# Side-chain replacements in a minibinder for a DUF222 protein

The target is a DUF222 domain-containing protein from Actinomycetota, possibly one domain of it: MLLAIYLNDHLAGATVGRELSRRAAATNRDTTYGSFLDDLARDVQEDRESLLAIMRALDVRVDRLKVAGGWGAEKLGRLKLNGRLRGYSPLSRVVELEALALGVRGKLAMWRSLEMLEPQRPQLADARLSDLAARAERQLTGLEEQRLRAVAEAFG

The starting design is a 92-residue minibinder: MFSSSEESEIFFILGLLAVQSLIVKAVEEFVDNNGEDFDVDSVLSSISSVFTSLGIDDDVIEEFLDDFEDFLEELLEEEEEEEAREEEEENR

The site is mostly helical. Target residues L65, V67, A68, G69, W71, G72, L76 and L79 form a largely nonpolar stretch, with positive charge supplied by K75, K80, R84 and a group of arginines including R18, R22, R48, R56, R61 and R64. The binder meets this surface mainly with helices 1 and 3, while helix 2 contributes F51.

Every structure and binding effect described here comes from prediction, not measurement. Each mutant is built on the best design so far, the incumbent, and compared with it.

## V27M

With V27M present, predicted binding to the target is weaker. The binder's V27, on helix 1, rests against target A68. Methionine keeps that contact and reaches target R64 and L65 as well.

Elsewhere, binder E9 and E86 gain salt bridges to target K80 and R61, while binder E74 loses both its bridge to R22 and its proximity to the like-charged E19. The contacts give no clear cause for the decline, though a long, flexible side chain may fit less neatly than compact valine. V27 stays.

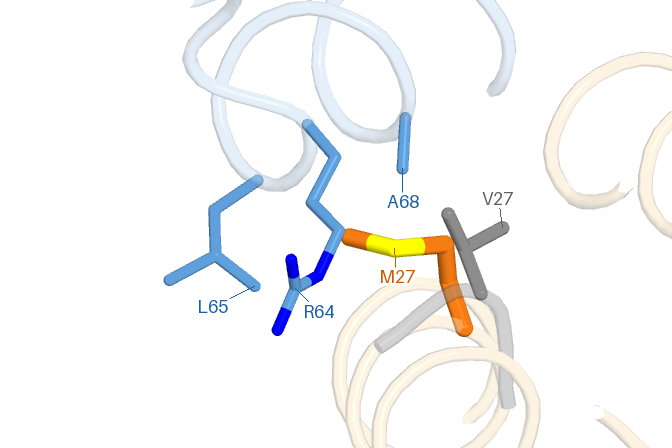
V27M beside target R64, L65 and A68, with the old side chain in gray, the new one in orange and target residues in blue. Each close-up shows one of several predicted models, with close polar atoms joined by dashes; the description keeps to bonds found in a majority of the models.

## F71L

The predicted outcome of F71L is essentially no change in binding. On helix 3, the binder's F71 lies across target V67, A68 and W71, whereas the smaller leucine touches only W71.

Binder L16 and L75 pick up contacts with target L76 and R64, and binder E74 trades target R22 for R48 as a salt-bridge partner. These shifts may compensate for the missing ring. With no gain, the incumbent keeps F71.

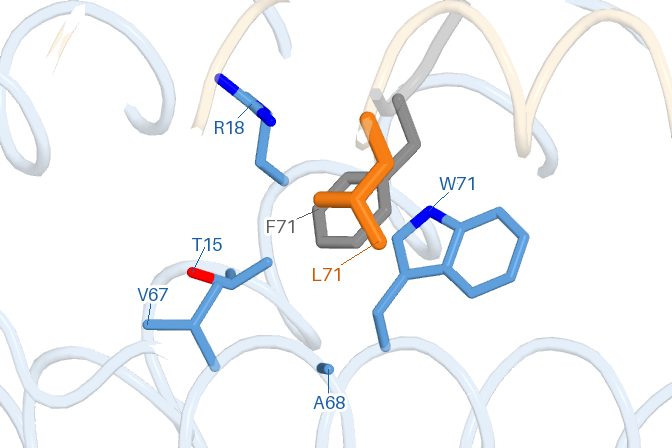
F71L with target T15, R18, V67, A68 and W71.

## I23F

I23F is predicted to bind far more loosely than the incumbent. The binder's I23 sits on helix 1 against target W71, in the middle of the nonpolar stretch. With phenylalanine there, the complex cannot be modelled reliably, so there are no new contacts to read.

Both residues are hydrophobic, which points to shape: a rigid ring may be too bulky where the helices lie close together. I23 is retained.

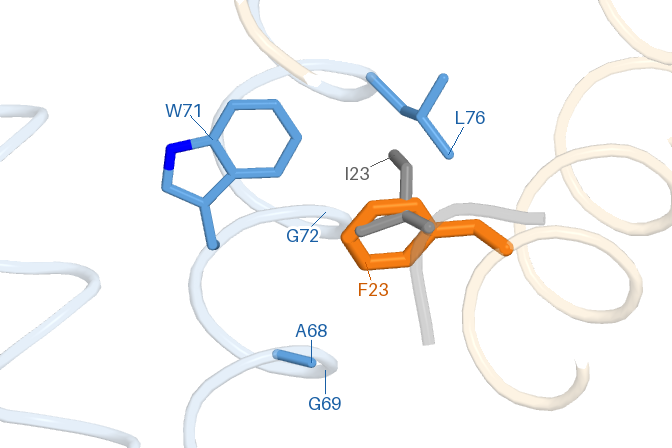
I23F with target A68, G69, W71, G72 and L76.

## D32E

The modelled complex suggests that D32E makes little difference to binding. Neither aspartate nor glutamate at this helix 1 position holds a lasting contact with the target, and the replacement preserves the charge while adding just one methylene. A new contact between binder I13 and target K80 brings no evident benefit, and D32 remains.

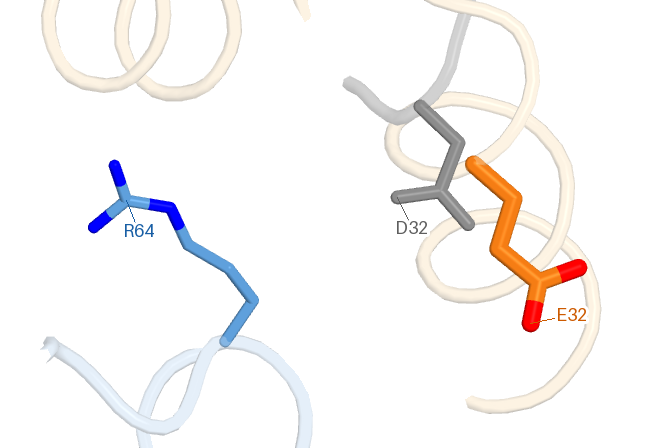
D32E and target R64.

## Q20N

For Q20N, predicted binding holds about steady. The binder's Q20, on helix 1, lies against target G72 and L76 and hydrogen-bonds to the backbone of G69. Glycines leave a helix backbone accessible to such a side chain.

The shorter asparagine still touches G72 and L76 but loses the hydrogen bond, and binder F64 slips away from target L79. Apparently that hydrogen bond is dispensable, perhaps because water can satisfy the same groups. The incumbent is unchanged.

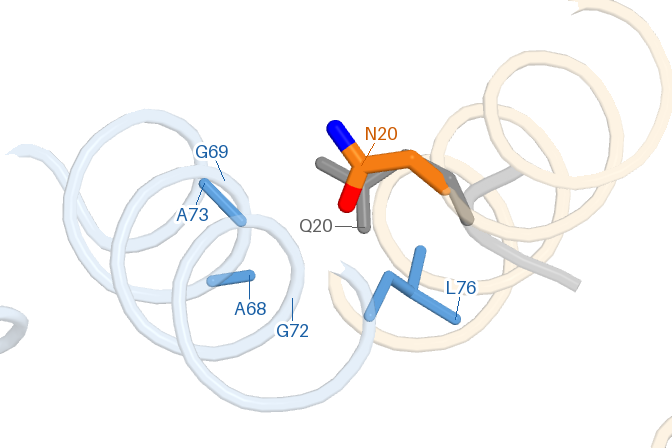
Q20N with target A68, G69, G72, A73 and L76.

## F64V

F64V in the binder weakens predicted binding. From helix 3, F64 nestles among target W71, K75, L76 and L79, a setting of aromatic and aliphatic carbon that suits a phenyl ring. Valine only grazes target W71 and R78.

It probably leaves this space underfilled, and a new contact between binder E63 and target R23 does not make up the difference. F64 stays.

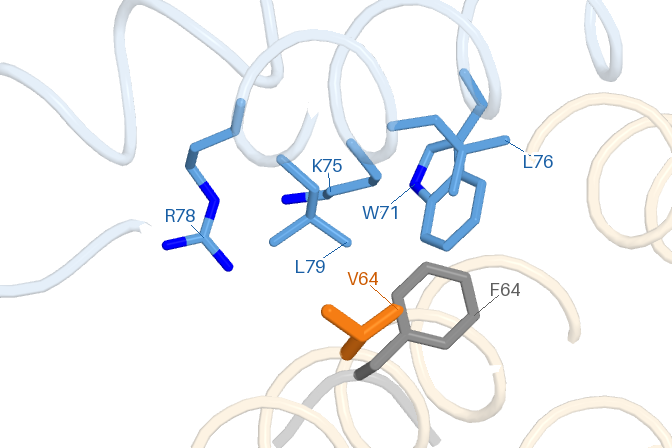
F64V with target W71, K75, L76, R78 and L79.

## V19H

In the presence of V19H, computed binding falls sharply. The binder's V19, on helix 1, makes a simple hydrophobic contact with target L76. The histidine mutant yields no trustworthy arrangement of the two chains.

A likely reason is that imidazole is both larger and more polar than valine, and leucine offers its nitrogens no hydrogen-bond partner. V19 is kept.

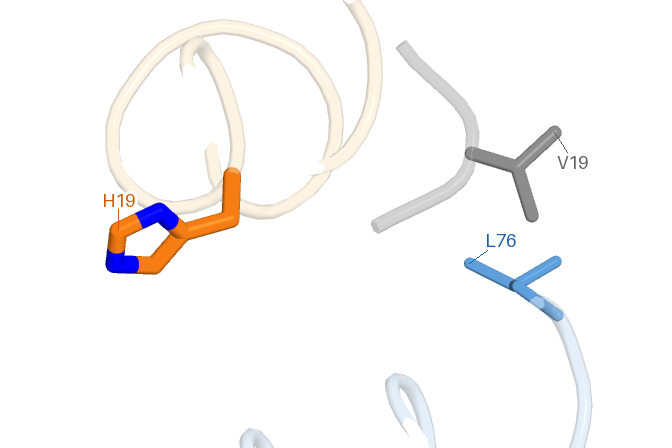
V19H, laid onto the earlier design's pose, with target L76.

## R85Y

The outcome of R85Y is a predicted improvement in binding. Near the end of helix 3, the binder's R85 leans against target R56, bringing positive charges together. Tyrosine keeps the contact without the like charge.

Relief of that repulsion plausibly explains the gain, and an aromatic ring can also interact favorably with arginine's guanidinium group. This mutant alone cannot separate the two effects. R85Y is carried forward in the new incumbent.

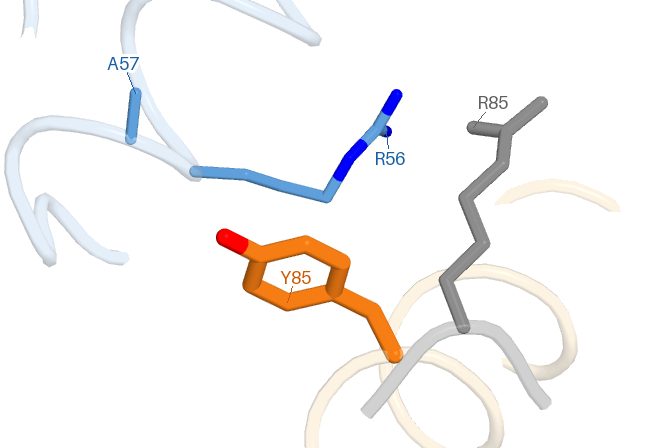
R85Y with target R56 and A57.

## F64Y

F64Y is expected to bind much more loosely than the incumbent. Tyrosine touches target W71, K75 and L76, just as the binder's F64 now does, and binder I56 gains a contact with target L79.

Those contacts do not explain so large a loss. The only chemical difference is a hydroxyl, which may crowd the site or become buried without a partner. The incumbent keeps phenylalanine.

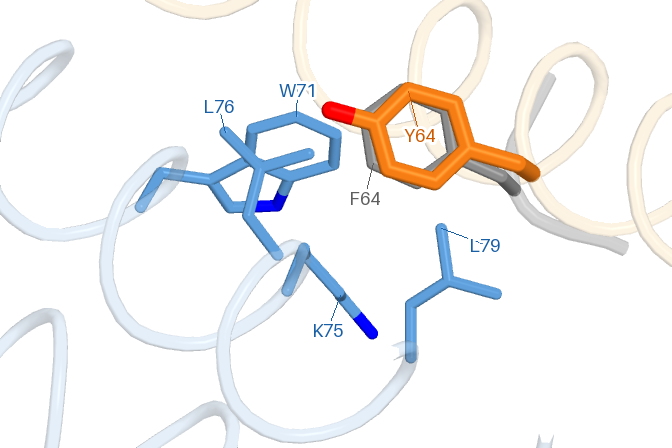
F64Y with target W71, K75, L76 and L79.

## E82Q

Modelling suggests that E82Q leaves binding roughly where it was. The binder's E82, on helix 3, paired with target R56 in the starting design but has no persistent target contact in the incumbent.

Neutral glutamine settles against R56, while binder E78 loses its salt bridge to target R18. The gain and loss may cancel, and the charge at position 82 does not seem essential in this design. E82 stays.

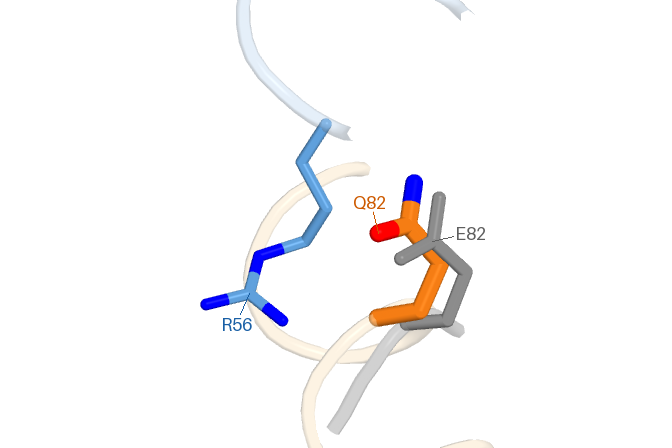
E82Q and target R56.

## E78R

With E78R, predicted binding deteriorates severely. The binder's E78, on helix 3, forms salt bridges with target R18 and R48. Arginine touches target L52 but places positive charge beside those same arginines.

Binder E74 also loses its bridge to target R22, along with its proximity to E19. Turning attraction into repulsion is the likeliest cause of the drop, and E78 is retained.

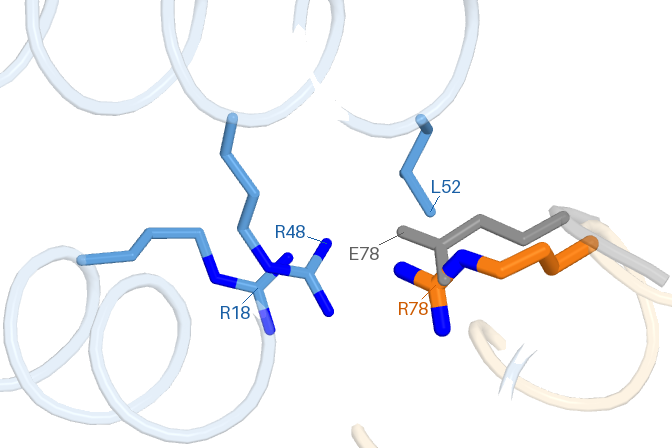
E78R with target R18, R48 and L52.

## F64D

Introducing F64D into the binder greatly weakens predicted binding. Phenylalanine's contacts with target W71, K75 and L76 give way to a complex too uncertain to interpret.

Aspartate removes the ring and puts a carboxylate in a mainly nonpolar setting, where shedding water is costly. The nearby positive charge of target K75 apparently cannot compensate. F64 remains.

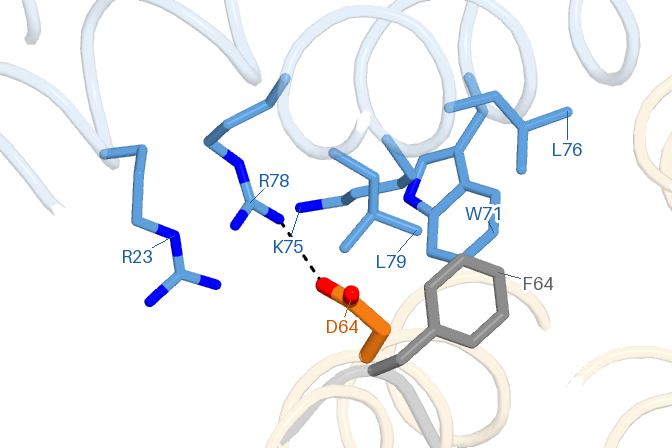
F64D with target R23, W71, K75, L76, R78 and L79.

## E86F

When E86F is present, computed binding is enhanced. The binder's E86, next to Y85 on helix 3, has no stable contact with the target. Phenylalanine lies against D59 and R61 in a target loop.

Elsewhere, binder E9 forms a salt bridge with target R84, binder E78 gains a backbone hydrogen bond with target R64, and binder E82 meets target R61. The ring may anchor this end of the helix, since even charged residues offer carbon surface to lie against. E86F joins R85Y in the incumbent.

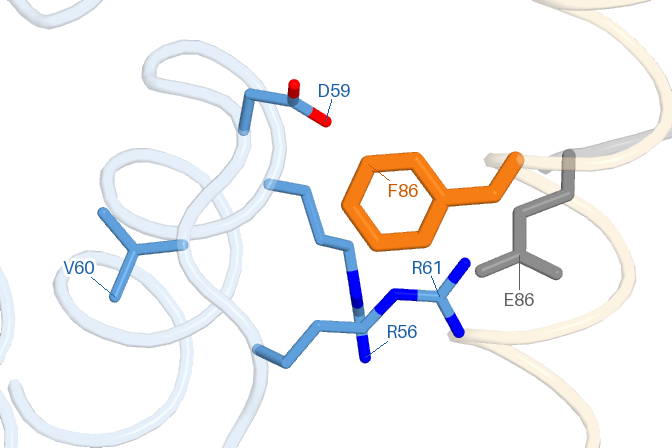
E86F with target R56, D59, V60 and R61.

## E79H

The predicted result of E79H is no appreciable change in binding. The binder's E79, on helix 3, rests against target R64 without a salt bridge in this incumbent, and histidine does the same.

Binder E83 gains a bridge to target R61, to no clear advantage. Position 79 seems not to depend on negative charge, and the replacement is not adopted.

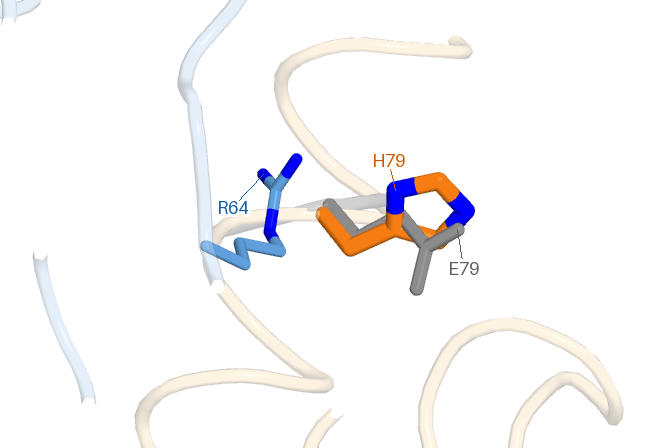
E79H and target R64.

## F64L

F64L is predicted to be a looser binder than the incumbent. Leucine keeps the contact with target K75 and reaches L79, but gives up W71 and L76. Binder E9 loses its bridge to target R84, and binder D67 no longer lies against K75.

Like valine, leucine costs less than tyrosine or aspartate. Together, these mutants suggest that the site needs a nonpolar side chain and is best filled by a phenyl ring. F64 stays.

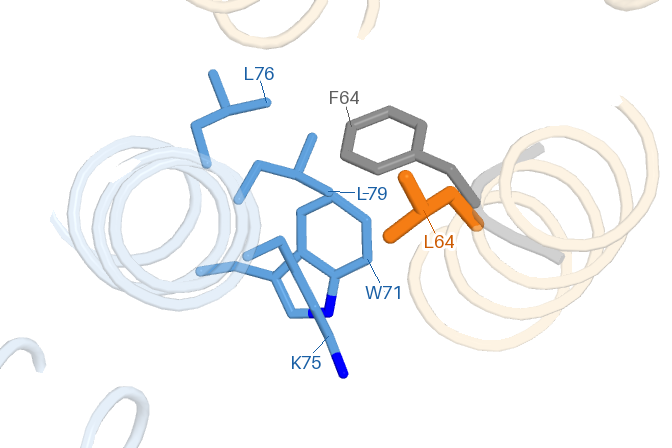
F64L with target W71, K75, L76 and L79.

## The final design

The best design overall is R85Y/E86F: MFSSSEESEIFFILGLLAVQSLIVKAVEEFVDNNGEDFDVDSVLSSISSVFTSLGIDDDVIEEFLDDFEDFLEELLEEEEEEEAYFEEEENR

It is predicted to bind far better than the starting design, and its interface is modelled with confidence.

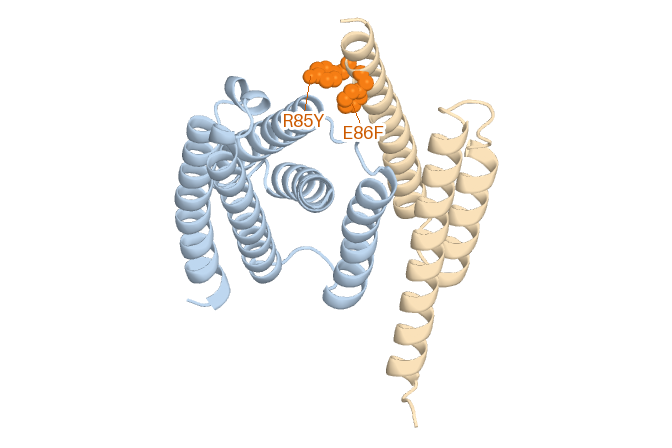
The whole final complex, with the target in pale blue, the binder in pale orange and the side chains that differ from the start as orange spheres.

## What this target wants

The predictions favor a closely fitted hydrophobic center: binder V19 against target L76, I23 against W71, V27 against A68, and F64 among W71, K75 and L76. They disfavor histidine at binder position 19, extra bulk at 23 or 27, and smaller or more polar side chains at 64. Binder F12, F51 and F68 also contribute contacts, but were not varied.

Around that center, the models favor an acid at binder position 78, facing target R18 and R48, and aromatic rings at 85 and 86, against target R56 and the D59/R61 loop. Binder positions 20, 32, 71, 79 and 82 tolerate the replacements tried. On the predictions' evidence, positive charge at binder positions 78 and 85, directly opposite the target's arginines, is best avoided.